# A helical minibinder against a Phenylobacterium histidine kinase

A tryptophan set between two methionines on a helix was the landmark of this site, on a histidine kinase from Phenylobacterium sp. (the sequence may be a single domain of it). Around it lay leucines, a second aromatic patch and a charged rim.

Target: MAEQDGPAAESASEVRHRTANTLQLLATLARMRGQRSTDAEARRQMVWMAEAIGALGALERQRAADGVDFGAYLNDMAPVWRRRRAGQEIEVRVEAGSLKVRDQAASTLALVTGELIANALTHGLRDDPPPVLRISLDRDGETDIVLTVSDNGPGLPGAALREGFGLWLARSLAAQVRGKLTMAAAPGGGVRAELRFPL

Starting minibinder, 77 residues: MSRNKELYEVLQELAYKKFVHIFENDGISDVAPVDFDDDDDVDDFLKAFDDKISDSEKEIIKAFKEYAKDIKEVFLD

Here is the predicted structure of the unmutated complex.
Amino acid sequence: MAEQDGPAAESASEVRHRTANTLQLLATLARMRGQRSTDAEARRQMVWMAEAIGALGALERQRAADGVDFGAYLNDMAPVWRRRRAGQEIEVRVEAGSLKVRDQAASTLALVTGELIANALTHGLRDDPPPVLRISLDRDGETDIVLTVSDNGPGLPGAALREGFGLWLARSLAAQVRGKLTMAAAPGGGVRAELRFPL
Amino acid sequence: MSRNKELYEVLQELAYKKFVHIFENDGISDVAPVDFDDDDDVDDFLKAFDDKISDSEKEIIKAFKEYAKDIKEVFLD
Repeated sequence: MAEQDGPAAESASEVRHRTANTLQLLATLARMRGQRSTDAEARRQMVWMAEAIGALGALERQRAADGVDFGAYLNDMAPVWRRRRAGQEIEVRVEAGSLKVRDQAASTLALVTGELIANALTHGLRDDPPPVLRISLDRDGETDIVLTVSDNGPGLPGAALREGFGLWLARSLAAQVRGKLTMAAAPGGGVRAELRFPL
Repeated sequence: MSRNKELYEVLQELAYKKFVHIFENDGISDVAPVDFDDDDDVDDFLKAFDDKISDSEKEIIKAFKEYAKDIKEVFLD
């Protein structure tokens, strides 16, 4: 049981900051463990975990009494994604206003978003034209939210794409929020991933 | 459930999903969940599958085991 009388009652803001700082520490520790490993795959998996934990930490900063402002989260993460590709900044455009999601969905959505962005950065971008990543969050009607991640890369091949772990995980997590994840060619080139889920 | 316990469970689920994926790629299905914060459970698993998984996969599992200790120490005291 983790619910305890700890120090004198902290404000919700103080708890949120402690949780975010704790997650940042864990992300740092995961990176350090990866750096000490001589095995390249173990290093990659610890980096993957560190990135997931860092995203959850950034998400905690957007938590409020009536849910989590996922639009604000996406905007806060843009600088992180701009530097994700080693040795090169990419253009990241976030088109998201303030939009609250339920607490129960927020962590799952942050993790789905991270996997979609990792997929775009790994398979969807090239140096010419310069890489651009677009993320949008919109309300569709009164009941649905649409999250879109698109790139300006080579697009979908004419043959079926092979699904790696990241996309498999994104689909599994999308189901937890009763969402539908689809992939299609983006207008003007590249791939557009769309997660539609109920509010 | 406290927020720390919720986050702990999310992180354990992520580690478990990666773990299952690694073994499915090696054609090993029906792997029972491994409790990463139980040293004996992880060590028993590594011994049982020593000749079925790669050295790299063993290093990944060991890294997750050590990291589970960090998570527990930071979140659950």

The binder's helix 1 ran past the target's Trp48, Phe165 and Trp168, while helix 3 lay along target Leu26, Arg33 and Met46. Each mutant carried a single binder substitution and was compared with the parent, the best design up to that point. All structures and binding effects described here came from computation, and none from experiment.

## 1. Leu14Ile

The binder's Leu14 rested against target Trp48, Leu111 and Leu169. With isoleucine there, the predicted effect was negative. Ile14 kept Trp48 and Leu111 but traded Leu169 for Met49. The two side chains are equally greasy, so branching closer to the backbone probably fitted this pocket less well.

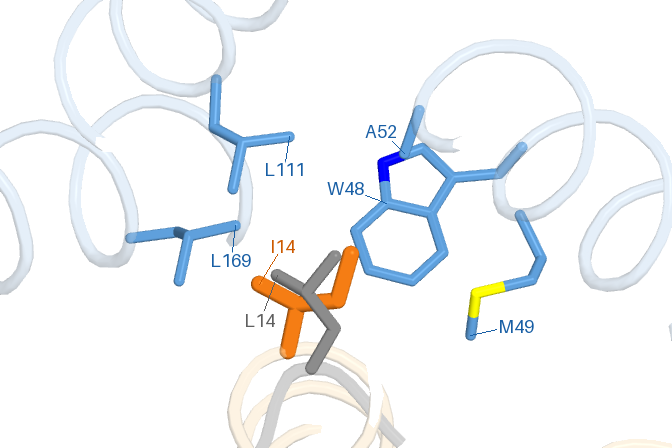
Leu14Ile with target Trp48, Met49, Leu111 and Leu169, showing the old side chain in gray, the new one in orange and target residues in blue. These views use one predicted model apiece and draw its polar contacts as dashes; a bond that most other predictions lack is treated as absent in the text.

## 2. Leu11Lys

One turn earlier, binder Leu11 touched target Ile53. Lysine had a strongly negative predicted effect. The mutant could not be placed reliably on the target, plausibly because a charge is costly to bury against a hydrophobic surface.

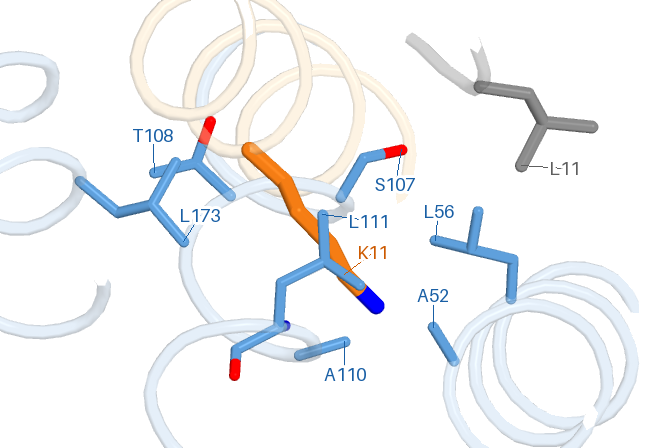
Leu11Lys laid onto the parent's pose, near target Ala52, Leu56, Leu111 and Leu173.

## 3. Lys18Val

Binder Lys18 hydrogen-bonded to target Gln45 and also lay against Trp48 and Phe165. The predicted effect of valine was severely negative, leaving no trustworthy model of the complex. Valine has neither lysine's reach nor its amine, and it favors helices less; any of these could have mattered.

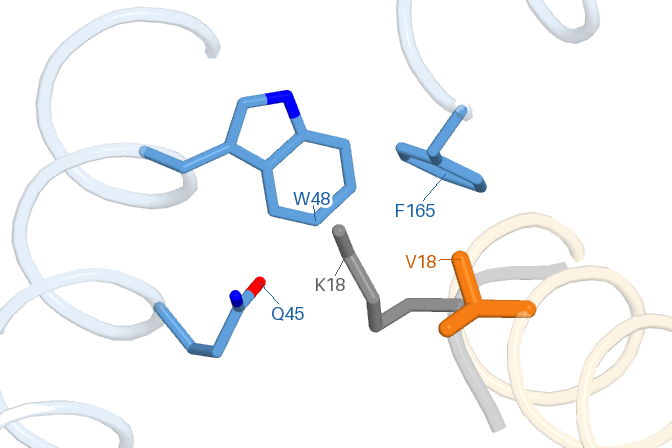
Lys18Val laid onto the parent's pose, with target Gln45, Trp48 and Phe165.

## 4. Leu11Gln

This mutant put glutamine in place of binder Leu11, the neighbor of target Ile53. The predicted effect was strongly negative, and the binding mode became uncertain. Since a neutral amide fared like lysine, the loss of hydrophobic character seemed a better explanation than charge alone.

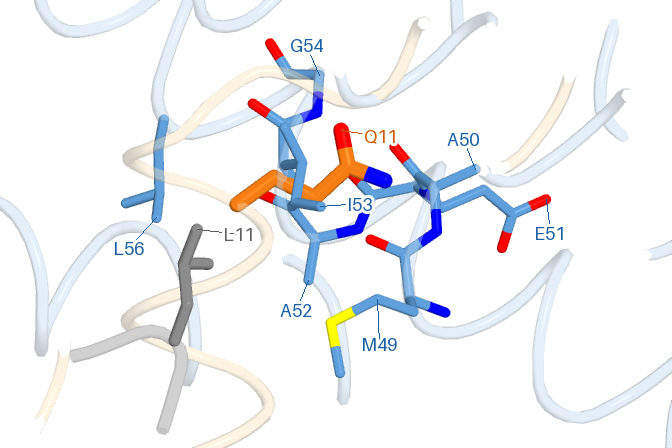
Leu11Gln laid onto the parent's pose, near target Met49, Ala52, Ile53 and Leu56.

## 5. Asp26Asn

Asp26, on the binder's helix 1, had no consistent contact with the target. Changing it to asparagine had a positive predicted effect, and this mutant became the parent.

Asn26 made no lasting contact either. Elsewhere, binder Leu11 reached target Met49 and binder Phe64 reached Trp48 and Met49, while binder Val74 left target Thr22. Removing a charge from an acidic binder may have helped indirectly, but the contacts offered no direct explanation.

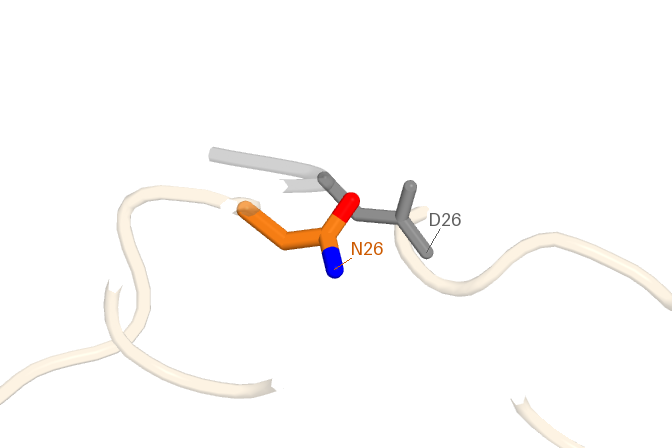
Asp26Asn, with no target residue close enough to be drawn.

## 6. Lys17Pro

Binder Lys17 lay across target Trp168 and Leu169 and hydrogen-bonded to Ser172. For proline, the predicted effect was positive, so it was carried forward with Asn26 in the new parent.

Pro17 gave up the hydrogen bond, kept Trp168 and Leu169, and added Phe165. Helix 1 also settled differently: binder Leu7 gained target Thr22, Leu14 gained target Ala52, and Leu11 left target Ile53. Binder Arg3 lost its salt bridge to target Glu60 and moved from near target Arg63 to near Arg18. Proline usually strains a helix, but here its compact, nonpolar ring may have suited the aromatic patch well enough to compensate.

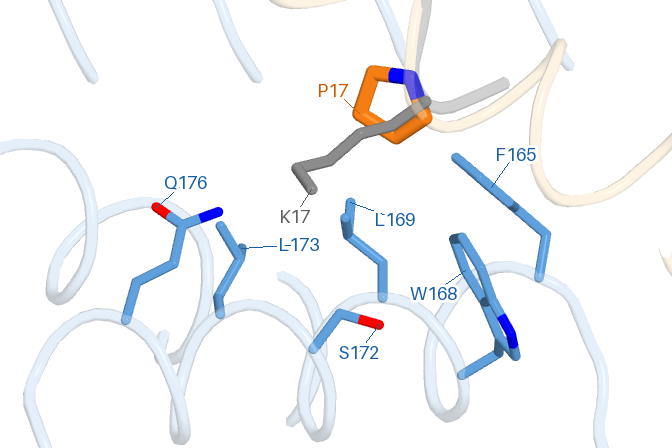
Lys17Pro with target Phe165, Trp168, Leu169 and Ser172.

## 7. Phe64Glu

On helix 3, binder Phe64 sat against target Gln45, Met46 and Met49. Glutamate gave a large negative predicted effect, with no dependable placement of the binder. A carboxylate was presumably a poor partner for methionines that had been covered by an aromatic ring.

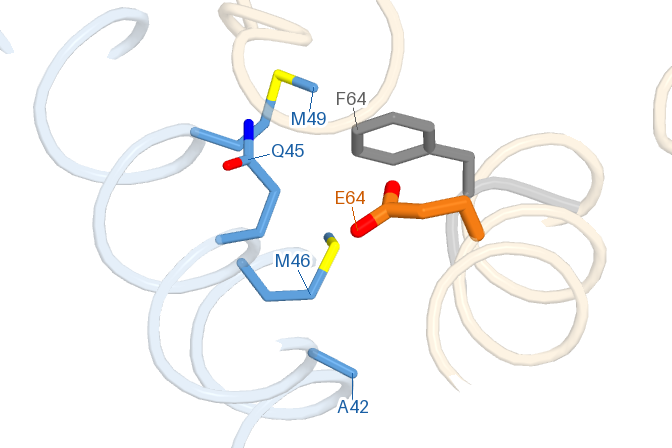
Phe64Glu laid onto the parent's pose, with target Ala42, Gln45, Met46 and Met49.

## 8. Ile71Leu

Binder Ile71, in contact with target Leu26, was exchanged for its isomer leucine. The predicted effect was strongly negative.

Leu71 still touched Leu26, so the local contact did not explain the loss. Farther away, binder Leu7 left target Thr22, Leu14 left target Ile53, and Arg3 returned to target Glu60. The altered side-chain shape may have changed how the binder's helices sat together.

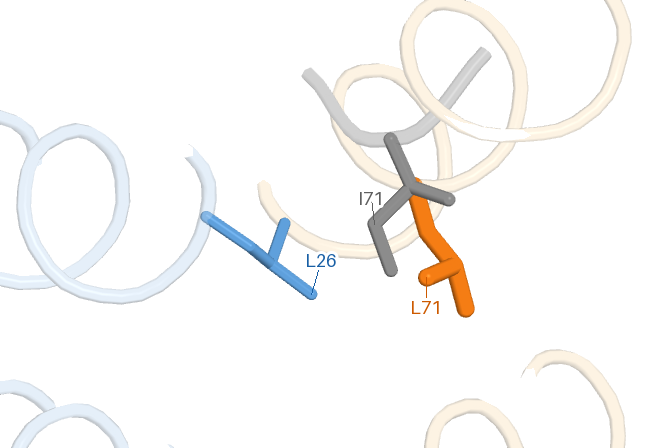
Ile71Leu beside target Leu26, with the old binder laid onto the new pose.

## 9. Ile60Arg

Binder Ile60 nestled against target Glu41, Ala42 and Gln45. Arginine's predicted effect was negative by a wide margin. Arg60 kept those neighbors and even added a hydrogen bond to Gln45 involving the backbone, but helix 1 shifted much as it had with Ile71Leu. A long, charged side chain probably seated less well here than a compact hydrophobic one.

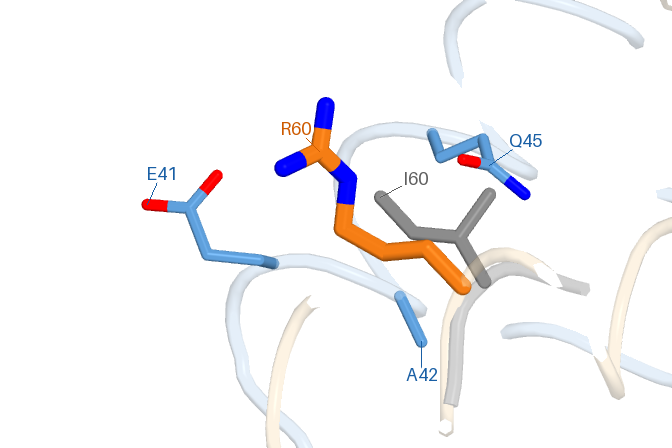
Ile60Arg with target Glu41, Ala42 and Gln45.

## 10. Phe64Trp

Here tryptophan replaced binder Phe64, whose ring met target Gln45, Met46 and Met49. The predicted effect was negative. Trp64 retained only Met49, which binder Tyr67 now also touched. Taken with the larger loss for glutamate, this suggested a pocket that preferred a nonpolar ring of phenylalanine's size.

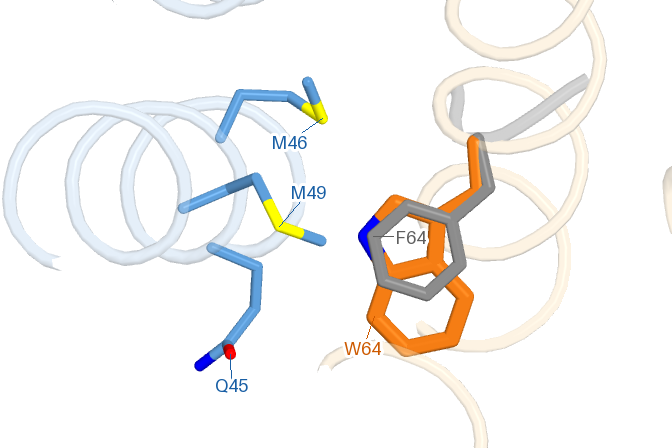
Phe64Trp with target Gln45, Met46 and Met49.

## 11. Ser56Ile

Binder Ser56 hydrogen-bonded to Asp39, in a target loop, and touched Glu41. With isoleucine, the predicted effect was sharply negative and the binder's position could not be established. The substitution removed the hydroxyl and put nonpolar bulk beside acidic residues, both likely costs.

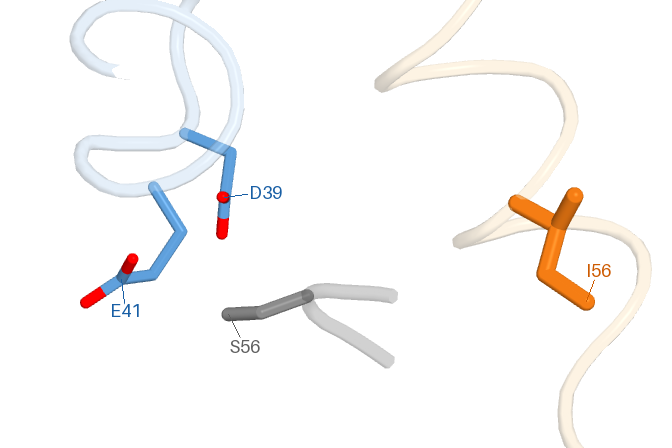
Ser56Ile laid onto the parent's pose, with target Asp39 and Glu41.

## 12. Glu66Leu

Binder Glu66 lay against target Arg33. Leucine was essentially neutral in its predicted effect and was not retained. Leu66 touched Arg33 as well, suggesting that this contact did not depend on charge; in the parent, the salt bridge to Arg33 came from binder Asp70.

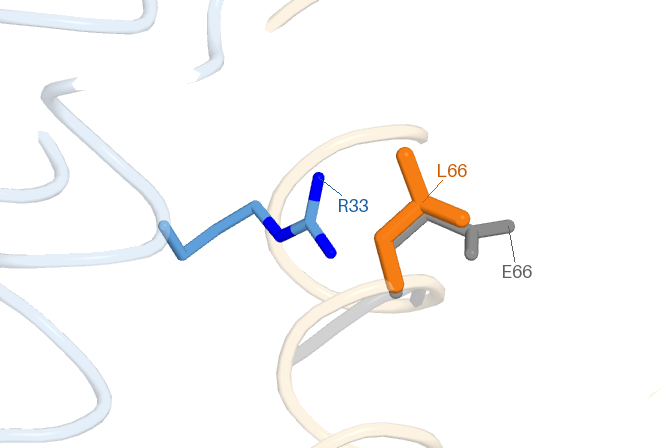
Glu66Leu beside target Arg33.

## 13. Ser56Tyr

Tyrosine was next tried in place of binder Ser56, the partner of target Asp39 and Glu41. A strongly negative predicted effect followed, with no credible bound arrangement. Tyrosine has a hydroxyl, but carries it far from the backbone. Both substitutions at this position thus pointed to a need for a small side chain able to hydrogen-bond at close range.

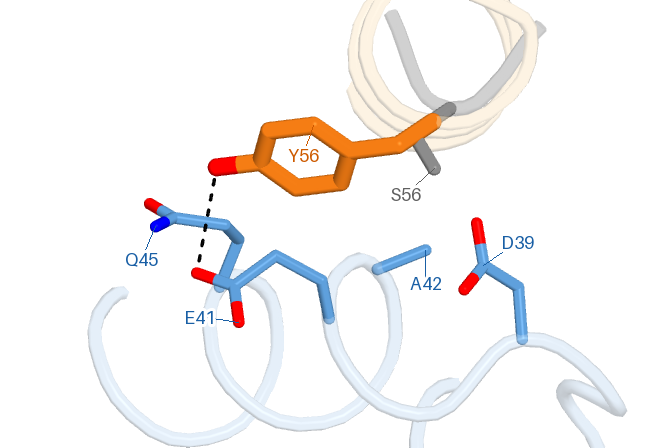
Ser56Tyr with target Asp39, Glu41, Ala42 and Gln45.

## 14. Glu59Ala

Binder Glu59 touched target Asp39, placing acid beside acid. Trimming it to alanine had a negative predicted effect. Ala59 still met Asp39, while distant binder Leu7 lost target Thr22. Any relief of repulsion was apparently outweighed, though the contacts did not make clear by what.

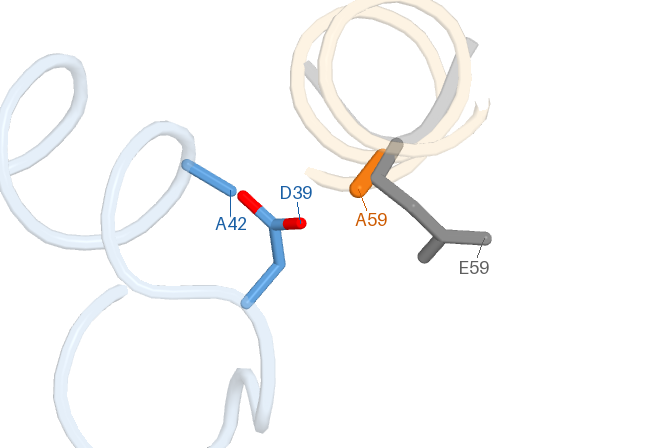
Glu59Ala with target Asp39 and Ala42.

## 15. Leu14Gln

In this parent, binder Leu14 was surrounded by target Trp48, Met49, Ala52, Ile53 and Leu111. The predicted effect of glutamine was strongly negative. Gln14 lost Ala52 and Ile53, binder Pro17 left target Phe165, and binder Leu7 left target Thr22. Alongside the earlier isoleucine result, this implied that the pocket favored both leucine's shape and its hydrophobicity.

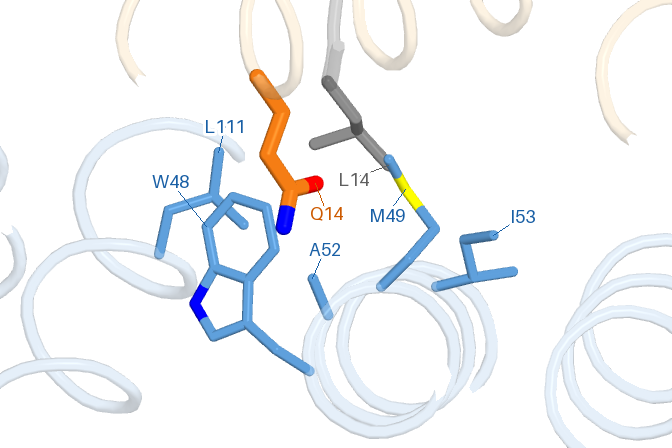
Leu14Gln with target Trp48, Met49, Ala52, Ile53 and Leu111.

## 16. Arg3Asp

Binder Arg3 sat near the like charge of target Arg18. Reversing the charge with aspartate had a negligible predicted effect, and the parent was kept. Asp3 formed no steady interaction with the target. This end of the helix probably contributed little, so the movements of Arg3 in other mutants were more likely symptoms than causes.

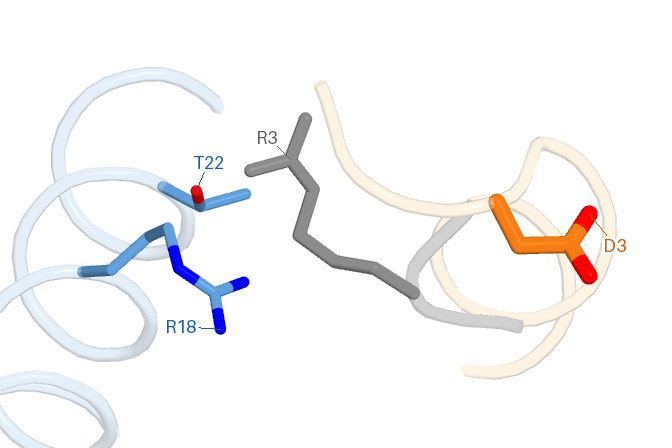
Arg3Asp with target Arg18 and Thr22.

## 17. Phe75Trp

Near the binder's C-terminus, Phe75 leaned on target Thr22 and Leu25. Enlarging it to tryptophan produced a large negative predicted effect. Trp75 had no persistent target contact; binder Leu7 also lost target Thr22, and binder Glu24 no longer rested on target Trp168. The indole was probably too bulky for the space that phenylalanine had filled.

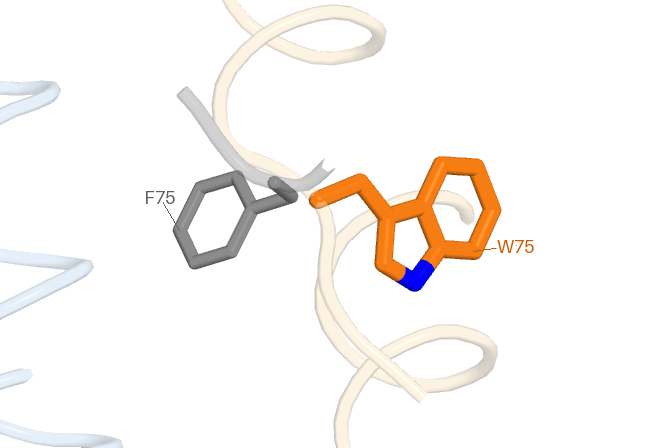
Phe75Trp, with the old binder laid onto the new pose and no target residue close enough to be drawn.

## 18. His21Thr

Binder His21 touched both Phe165 and Trp168 of the target. For threonine, the predicted effect was strongly negative. Thr21 kept Phe165 but lost Trp168, and binder Leu7 and Leu14 slipped off target Thr22 and Ile53, respectively. A short, branched side chain apparently could not span the aromatic pair as the imidazole had.

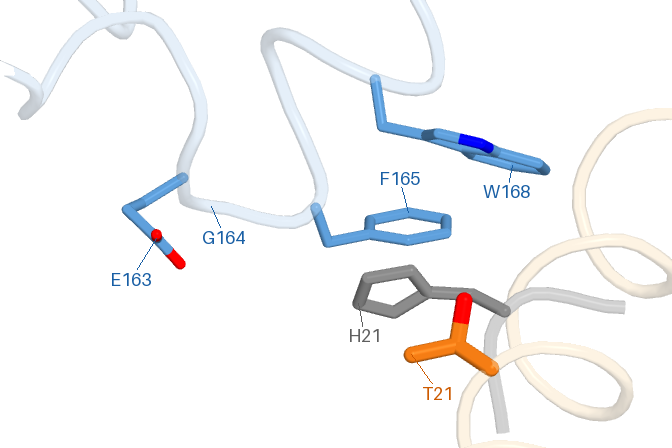
His21Thr with target Glu163, Gly164, Phe165 and Trp168.

## The resulting design

The best design overall carried Asp26Asn and Lys17Pro. Its predicted binding was far better than that of the starting design, and its interface was modelled with confidence.

Final sequence: MSRNKELYEVLQELAYPKFVHIFENNGISDVAPVDFDDDDDVDDFLKAFDDKISDSEKEIIKAFKEYAKDIKEVFLD

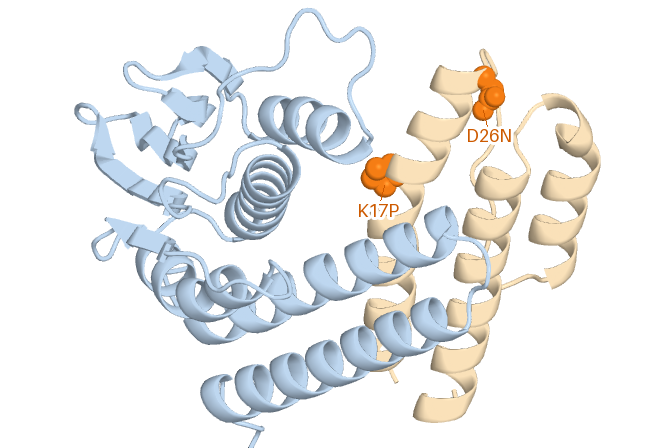
The whole final complex, with the target in pale blue, the binder in pale orange and the substituted side chains, Pro17 and Asn26, as orange spheres.

## What the target wanted from a binder

The predictions favored closely fitted hydrophobic side chains at the center: binder Leu14 in the pocket by target Trp48, Phe64 on target Met46 and Met49, Ile60 by target Ala42, Ile71 on target Leu26, and Phe75 by target Thr22 and Leu25. Binder Leu11 also resisted polar substitution, although it was tested only in the starting design. The target's Phe165 and Trp168 were best served by the rings of binder Pro17 and His21, with the long Lys18 reaching across to target Gln45.

At the rim, the predictions favored a small hydrogen-bonding Ser56 facing target Asp39, and glutamate over alanine at binder position 59. Binder Tyr67, hydrogen-bonded to the backbone of target Leu26, and Asp70, paired with target Arg33, were never varied. Binder positions 3 and 66 tolerated the changes tried, and position 26, away from the interface, did better as an amide than as an acid.

The changes to avoid, on these predictions, were polar or charged groups at the hydrophobic positions, bulk at position 56, shorter branched side chains at 18 and 21, and tryptophan in place of Phe64 or Phe75. Even exchanges between leucine and isoleucine were disfavored at positions 14 and 71.